# Nanobody changes against a MalT-like TPR region domain-containing protein

The target is the MalT-like TPR region domain-containing protein from the Terrabacteria group.

Target sequence, numbered from its first residue: MAHASRFHWGEVGTPLHFLRGEWQIARAYALAGMGESALYHARHCLSMCESENIGDFDLAFAHEAMARAYQVLGDETQKQVHLKEALAAAETIAKQENKDYLLSELQSIFDRQ

Starting nanobody, numbered straight along the chain rather than by an antibody scheme: QVQLVESGGGLVQAGGSLRLSCAASGFNIRKYIIYWYRQAPGKEREWVAAIIVELDYEEYADSVKGRFTISRDNAKNTVYLQMNSLKPEDTAVYYCYVVRKGPYWGQGTQVTVSA

Predicted complex (target, then binder):
């Protein structure tokens, strides 16, 4: 069950694999215009980051997924909250290529794709 | 014809200040996140600051927090980087950067901080 309060971190791929899968699903729903479904899965991403103390790259993308879902739903206030949080988390991303990837995805929310 | 043009670089002593400008054309900065990057000789390009222009919300790399301030003038379609308390480590070519449907970089402006 991916909702366990504690993971054995020696299996490094397990929580990140789950989180990144939820991100992909949220993105697919958002691109399909299904904002509530997108938000459901984006919230799972964010909840996993918080409960597993996952920061940096994956936290930034969890907030990006939230912002994208709220863009689809037309909730401008919540979209702005999560855009700010995504940018704040991106500051801590170590590899430039990963940071650029996040920043490119954030901008696509403004492009209304 | 998206274009970003940086200016304001130069030679300055450690502890000094410079203000860089990034004049944008071909798009409205209000609808974008605008970034400043820098590249020191022999190093990879690194992020320095970003602004969500519509929200007037800024983020900074740890190495420049408290010393650099990003800002904008929507009427001039221009973003600025105020650099205070400059250190020799800040010596680099500074670029502004935006992503629309692909990445767009300015030509860069040289900042040289002497000891």
């Amino acid at each position: 069950m991916a909702h366990a309060s504690r993971f054995h971190w020696g299996e490094v791929g397990t929580p990140l694999h789950f989180l990144r899968g939820e991100w992909q699903i949220a993105r697919a729903y958002a691109l399909a215009g299904m904002g509530e479904s997108a938000l459901y899965h984006a919230r799972h991403c964010l909840s996993m980051c918080e409960s597993e103390n996952i920061g940096d790259f994956d936290l930034a993308f969890a907030h990006e997924a939230m912002a994208r879902a709220y863009q689809v739903l037309g909730d401008e206030t919540q979209k702005q909250v999560h855009l700010k949080e995504a940018l704040a988390a991106a500051e801590t991303i170590a590899k430039q290529e990963n940071k650029d990837y996040l920043l490119s995805e954030l901008q696509s929310i403004f492009d209304r794709q | 014809q998206v274009q970003l043009v940086e200016s304001g670089g130069g030679l300055v002593q450690a502890g000094g200040s410079l203000r860089l400008s990034c004049a944008a054309s071909g798009f409205n900065i209000r609808k974008y996140i605008i970034y400043w990057y820098r590249q020191a000789p022999g190093k990879e390009r690194e992020w320095v600051a970003a602004i969500i222009v519509e929200l007037d919300y800024e983020e900074y790399a740890d190495s420049v927090k408290g010393r650099f301030t990003i800002s904008r003038d929507n009427a001039k379609n221009t973003v600025y980087l105020q650099m205070n308390s400059l250190k020799p480590e800040d010596t680099a070519v500074y670029y502004c950067y935006v992503v629309r449907k692909g990445p767009y970089w300015g030509q860069g402006t040289q900042v040289t901080v002497s000891a």

The structures here are computed models, and each verdict on a variant rests on predicted interface scores, not on measured affinity.

## CDR1 and the outer part of CDR2

The first variant carries Y35→V/E58→Q. In the starting design, binder Y35 in CDR1 packs against target L103, while binder E58 in CDR2 has no steady contact with the target. The pair is predicted to be strongly advantageous, and both changes are carried forward into a new parent. The contacts do not explain the gain: V35 only grazes L103, Q58 still touches nothing steadily, and the backbone hydrogen bond from binder D62 to target E91 disappears. Nor can the benefit be assigned to either change alone.

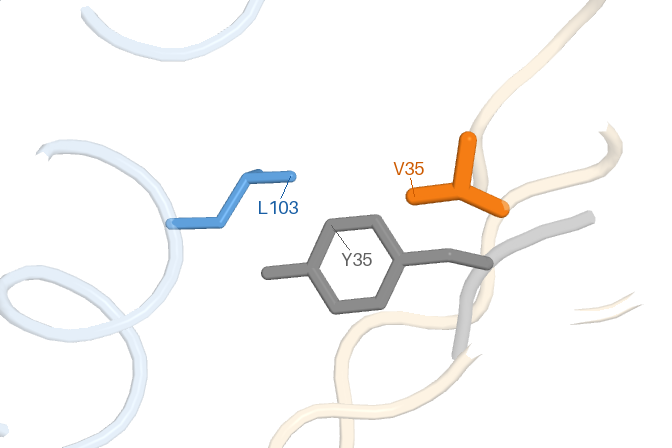
Close-up of Y35→V, with the old side chain in gray, the new one in orange and the target's L103 in blue. Throughout, dashed lines are the polar contacts of just the one model drawn; some don't hold up in repeat predictions, and the text doesn't count them.

The next variant is E54→V, in CDR2. Binder E54 makes only slight contact with target F110. The change is predicted to be damaging, and the parent stands. V54 makes the same slight contact with F110, so the modelled contacts leave the loss unexplained.

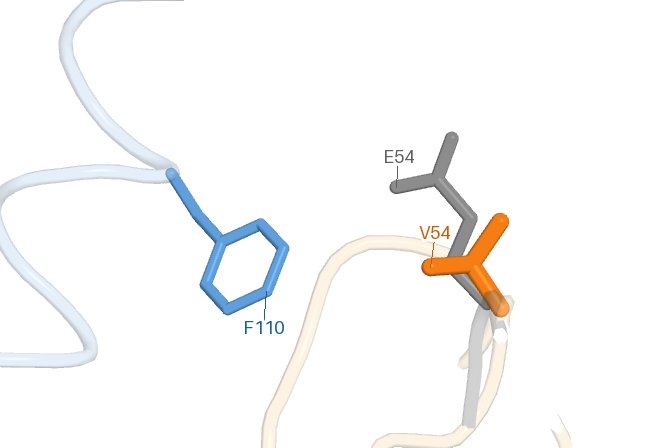
Close-up of E54→V, with the target's F110.

I33→H changes a CDR1 residue whose side chain packs against target L106 and F110 and whose backbone hydrogen-bonds to target Q107. This variant is far inferior to the parent by the score and is dropped. The model no longer settles on a reliable placement, so there are no new contacts to read. A likely reason is that histidine, more polar than isoleucine, is a poor match for a hydrophobic neighborhood.

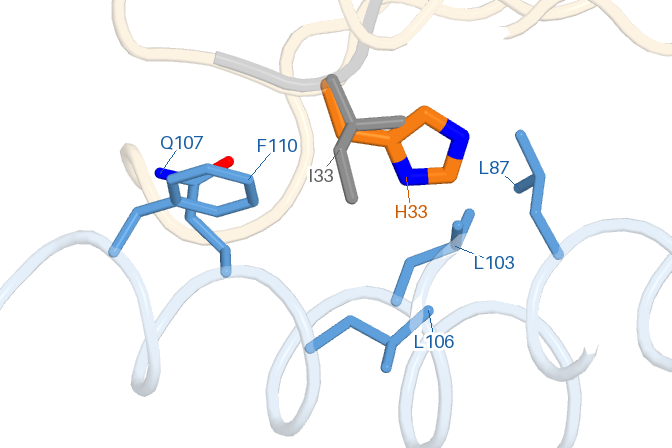
I33→H laid onto the earlier design's pose, with the target's L87, L103, L106, Q107 and F110.

## The center of CDR2, with CDR3

The variant I52→Y/V99→T changes one residue in each loop. Binder I52, in CDR2, sits among target L83, L87 and F110; binder V99, in CDR3, packs against target S104. Predicted binding is greatly reduced, and the parent is kept. No dependable arrangement emerges for either new residue. Tyrosine may be too large for the space that isoleucine fills, but the two changes are not separated.

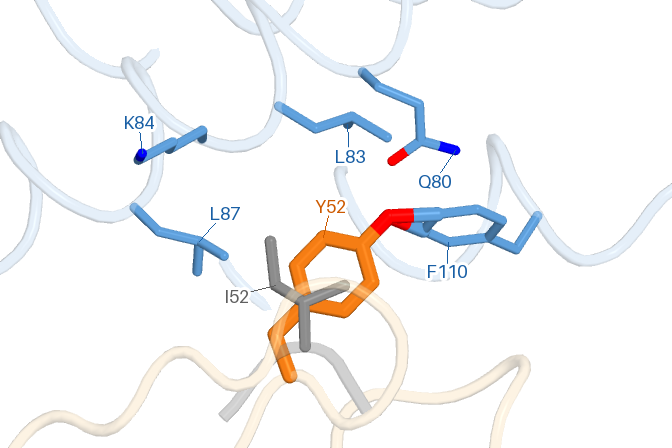
Close-up of I52→Y, with the target's Q80, L83, K84, L87 and F110.

In I52→V/Y97→W, the same CDR2 isoleucine changes along with binder Y97 in CDR3, which hydrogen-bonds to target D100. The variant is inferior by the score, and neither change is kept. V52 retains F110 but loses L83 and L87, as might be expected of a smaller side chain. W97 packs against D100 and L103 without the hydrogen bond, although binder Y37 now forms one to D100. Either change could contribute to the loss.

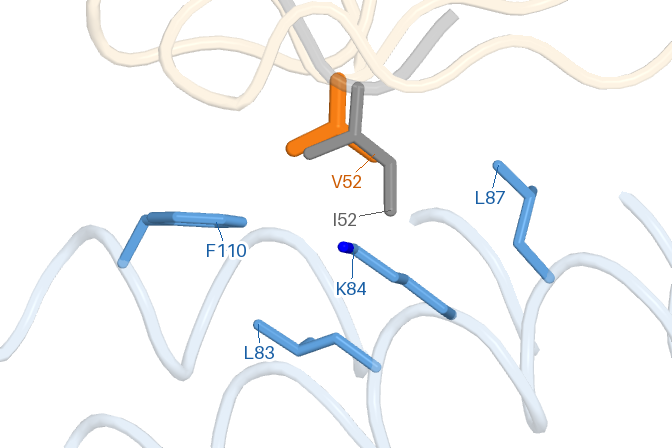
Close-up of I52→V, with the target's L83, K84, L87 and F110.

I52→L/Y57→R pairs the central isoleucine with binder Y57, a CDR2 residue that packs against target K84 and L87. The result is a large predicted loss, and the parent remains in place. Again the model gives no trustworthy pose. Arginine would bring positive charge toward the positively charged K84, a plausible source of trouble, but the leucine at position 52 may matter too.

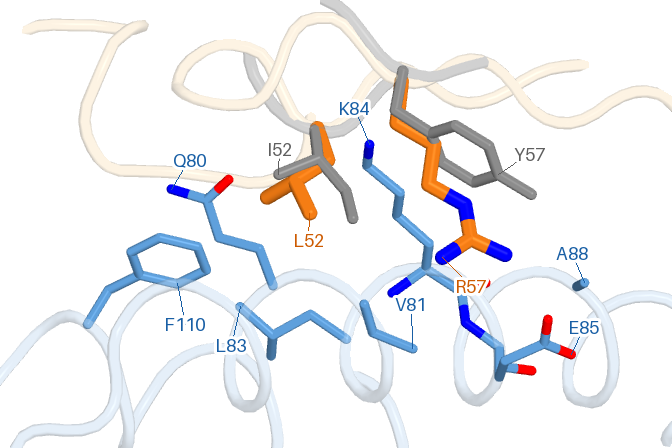
I52→L/Y57→R laid onto the earlier design's pose, with the target's Q80, V81, L83, K84, E85, A88 and F110.

## CDR1 beside Q107, and CDR3 beside S104

Y32→R alters a CDR1 residue that packs against target Q107. The change is predicted to be advantageous and enters the parent. R32 keeps its packing on Q107 and adds a salt bridge with target D111; elsewhere, binder P103 now meets D100 and binder W105 meets Q96. The likely reason is the pairing of opposite charges between R32 and D111.

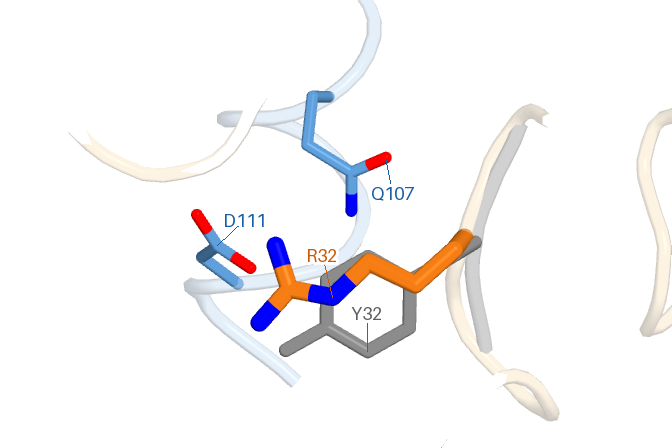
Close-up of Y32→R, with the target's Q107 and D111.

K31→Q affects the neighboring CDR1 position, where the binder's backbone hydrogen-bonds to target Q107. Predicted binding is essentially unchanged, and the parent keeps K31. The bond to Q107 is still there, which fits the outcome: the contact comes from the backbone, so it does not depend on the lysine side chain.

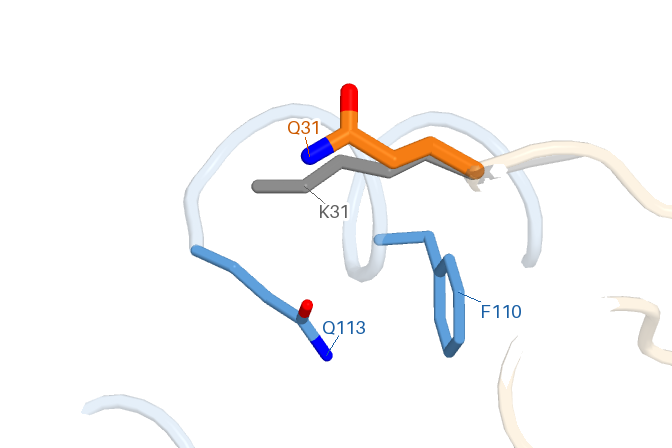
Close-up of K31→Q, with the target's F110 and Q113.

The variant V35→L/V99→D returns to CDR1 and CDR3. In the parent, binder V35 barely reaches target L103, and binder V99 packs against target S104. The pair is predicted to be damaging and is not adopted. L35 packs more fully on L103 and D99 still meets S104, yet P103 loses D100 and W105 loses Q96. Extra packing at position 35 does not rescue the variant; a charged side chain in place of valine at position 99 may be the cost, though the pair leaves this open.

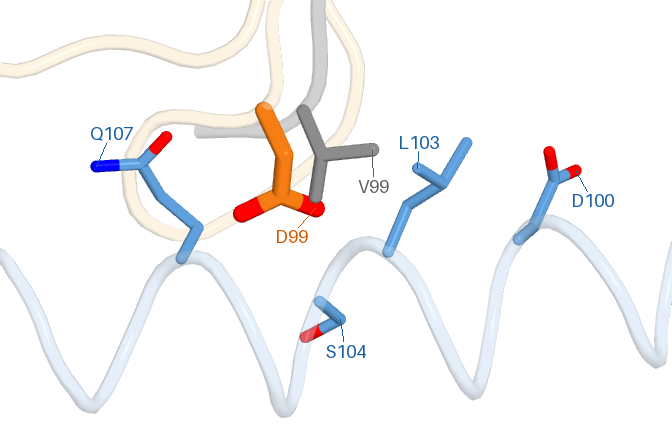
Close-up of V99→D, with the target's D100, L103, S104 and Q107.

## CDR2 beside K84 and L87

E59→L replaces a CDR2 glutamate that packs against target L87 and A88. It is tolerated, scoring about level with the parent, which keeps E59. L59 covers the same two residues, while binder W47 loses A90 and binder A50 loses L87. The side chain's bulk here probably matters more than its negative charge.

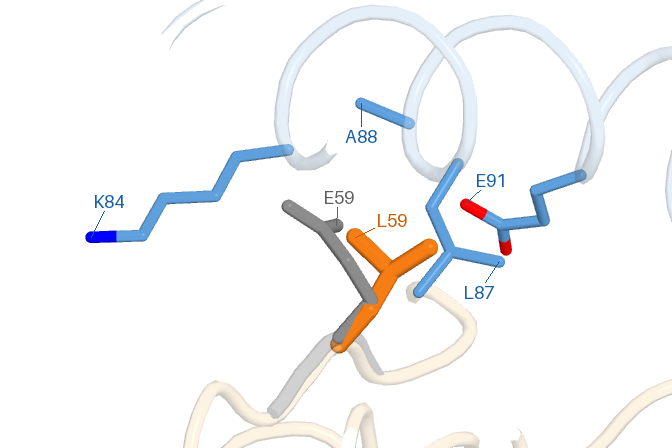
Close-up of E59→L, with the target's K84, L87, A88 and E91.

Y57→R now appears alone, replacing the tyrosine that packs against target K84 and L87. Predicted binding falls sharply, and the parent is unchanged. R57 gains a hydrogen bond to target Q80, and binder E59 forms a salt bridge with K84, but these polar contacts do not compensate. Lost packing, together with like charge near K84, is a reasonable explanation.

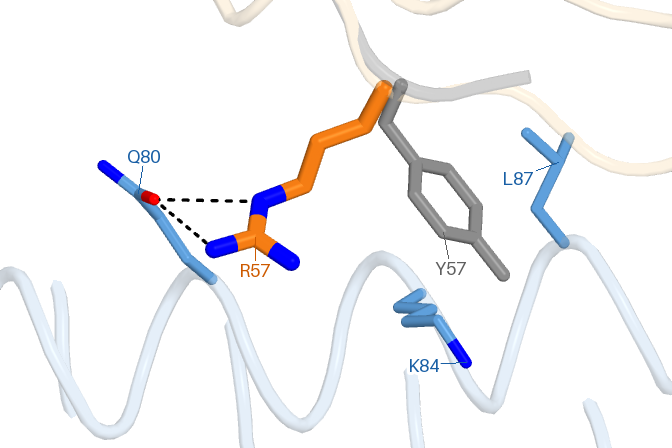
Close-up of Y57→R, with the target's Q80, K84 and L87.

Y57→L tests a hydrophobic side chain at the same position. This variant is superior by the score, and L57 joins the parent. L57 packs against target Q80 and K84, giving up L87, while binder L55 gains F110. There are costs as well: binder I33 loses F110, and binder E59 lies near the like-charged target E91. The gain probably reflects a hydrophobic side chain that suits this surface without adding charge.

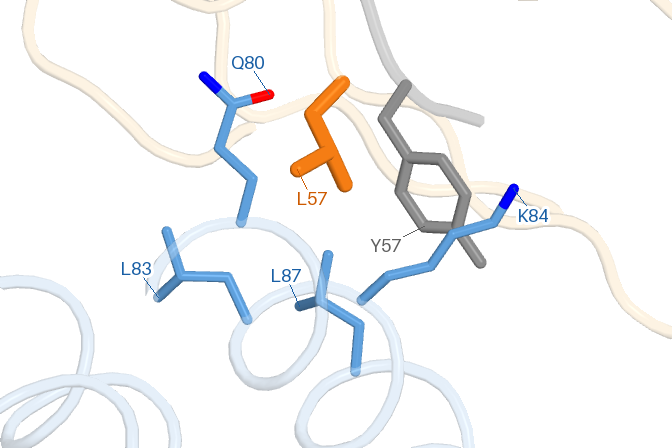
Close-up of Y57→L, with the target's Q80, L83, K84 and L87.

L57→N replaces that leucine, which packs against target Q80 and K84, with a smaller, polar residue. The change is predicted to be damaging, so L57 stays. N57 makes only light contact with Q80, L83 and K84. Less hydrophobic packing is the likely reason.

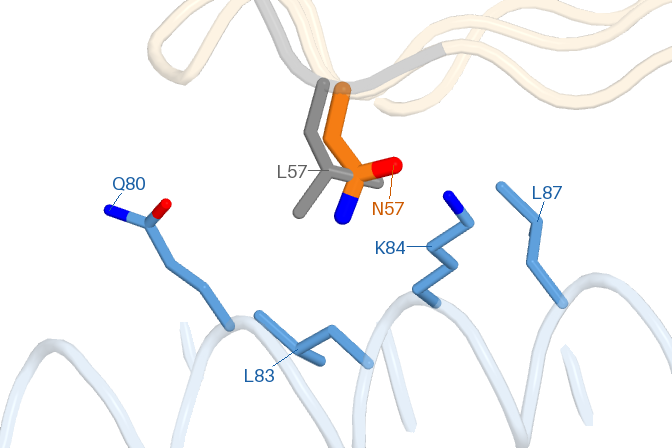
Close-up of L57→N, with the target's Q80, L83, K84 and L87.

## CDR3 beside D100, and CDR2 beside L87

Y97→D alters the CDR3 tyrosine that hydrogen-bonds to target D100 and packs against target L103. The variant is inferior by the score, and Y97 is retained. D97 has no steady contact with the target. Binder Y37 shifts its hydrogen bond from Q96 to D100, and binder L57 reaches L83, but neither offsets the loss. Besides removing the aromatic ring, aspartate places negative charge near the negatively charged D100, which probably disfavors it.

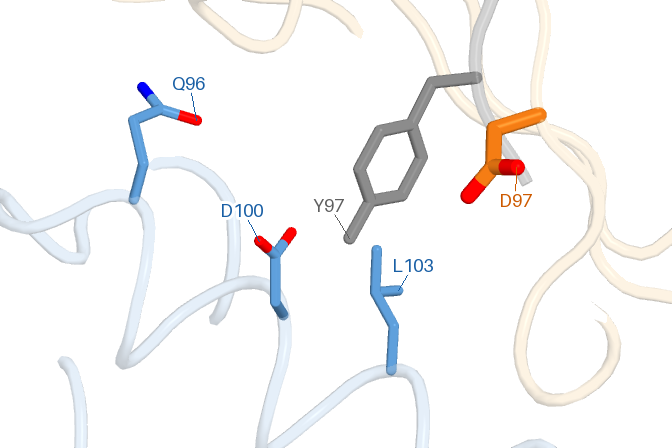
Close-up of Y97→D, with the target's Q96, D100 and L103.

E59→G removes the side chain that packs against target L87 and A88 and lies near target E91. Predicted binding is greatly reduced, and E59 remains in the parent. G59 merely brushes L87 and E91, and contacts made by binder Y37, A50 and P103 are also lost. Relieving the like charge near E91 evidently does not make up for the missing side chain, whose packing is the likely loss.

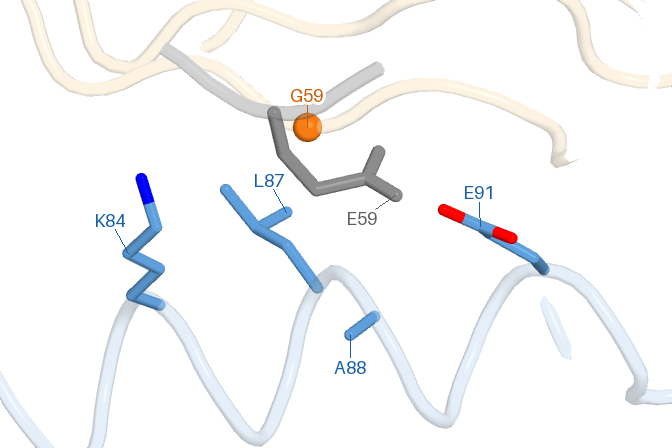
Close-up of E59→G, with the target's K84, L87, A88 and E91.

Y97→I keeps a hydrophobic residue at the CDR3 position that bonds to target D100 and packs against target L103. It too is predicted to be damaging, and the parent holds. I97 makes weak contact with L103 and none with D100. New contacts arise elsewhere, including a salt bridge between binder E59 and target K84, but the score still drops. Isoleucine has neither the polar group nor the aromatic ring of tyrosine, which fits the result.

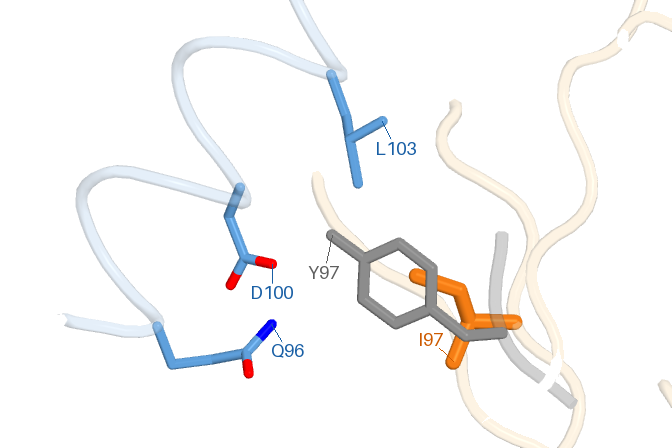
Close-up of Y97→I, with the target's Q96, D100 and L103.

## CDR1 and CDR2 across the helices

R32→K/A50→D combines two positions. Binder R32 packs against target Q107 and forms a salt bridge with target D111; binder A50, in CDR2, packs against target L87. The pair is far inferior by the score and is rejected. The model finds no secure placement for either residue. Lysine keeps the positive charge, whereas aspartate brings a charge next to a leucine, so the second change is a plausible culprit, but not an isolated one.

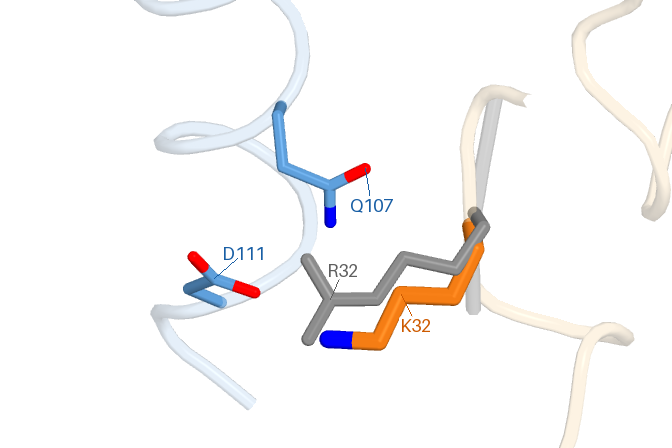
Close-up of R32→K, with the target's Q107 and D111.

L55→F/E59→D alters two CDR2 residues: binder L55 packs against target Q80 and F110, and binder E59 against target L87 and A88. Predicted binding is about the same, and the parent keeps L55 and E59. F55 retains both contacts and adds L83, while D59 holds on to L87 and A88. The preserved packing is consistent with a neutral result, though opposing effects could also cancel.

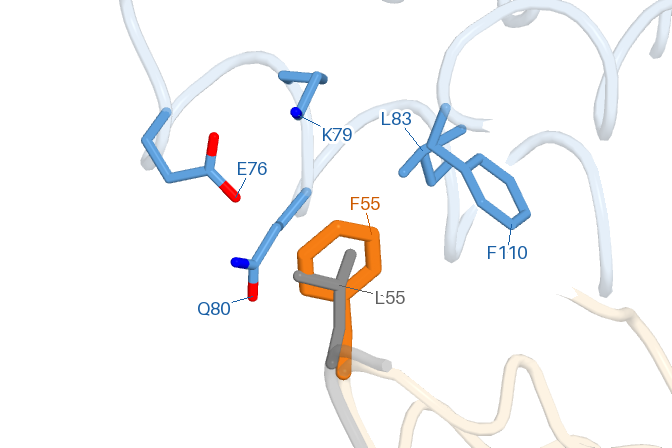
Close-up of L55→F, with the target's E76, K79, Q80, L83 and F110.

The best design overall is therefore the parent carrying Y35→V/E58→Q, Y32→R and Y57→L. It is predicted to be far superior to the starting nanobody, and its modelled interface is confident.

Final nanobody sequence: QVQLVESGGGLVQAGGSLRLSCAASGFNIRKRIIVWYRQAPGKEREWVAAIIVELDLQEYADSVKGRFTISRDNAKNTVYLQMNSLKPEDTAVYYCYVVRKGPYWGQGTQVTVSA

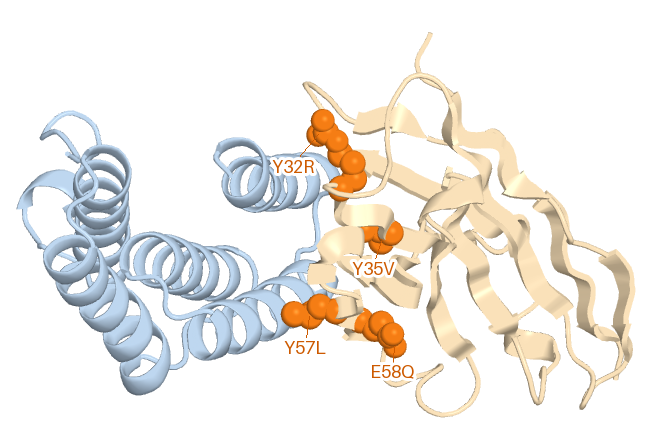
The whole final complex, with the target in pale blue, the binder in pale orange and the side chains that differ from the start as orange spheres.

## What this target favors in a binder

The predictions favor a hydrophobic center with selected polar contacts around it. Binder I52 fills the space among target L83, L87 and F110; valine, leucine and tyrosine all accompany losses there, though always beside a second change. Binder I33 is best left hydrophobic near target L106, since histidine is strongly disfavored. At position 57, leucine is preferred to tyrosine, and arginine and asparagine are both worse. Position 55 appears to accept leucine or phenylalanine, although phenylalanine is seen only in a pair.

Position 59 needs a side chain that covers target L87 and A88. Glutamate and leucine serve about equally well, aspartate appears acceptable within a pair, and glycine is a poor choice. Position 97 favors tyrosine, which combines a hydrogen bond to target D100 with packing on L103; aspartate and isoleucine are worse, and tryptophan fares poorly alongside another change.

In CDR1, arginine at position 32 suits target Q107 and D111, while position 31 tolerates either lysine or glutamine because its contact comes from the backbone. Some preferences have less support. Valine at 35 and glutamine at 58 arrive together with a large, unexplained gain. Glutamate at 54 is preferred to valine, also without a clear reason. Valine at 99 and alanine at 50 are sensible to keep, but their replacements were tried only in pairs.

The main things to avoid are extra positive charge beside target K84, negative charge beside target D100, and the loss of side-chain packing over L87 and A88. New polar contacts are not enough by themselves: several variants gain them and still have weaker predicted binding.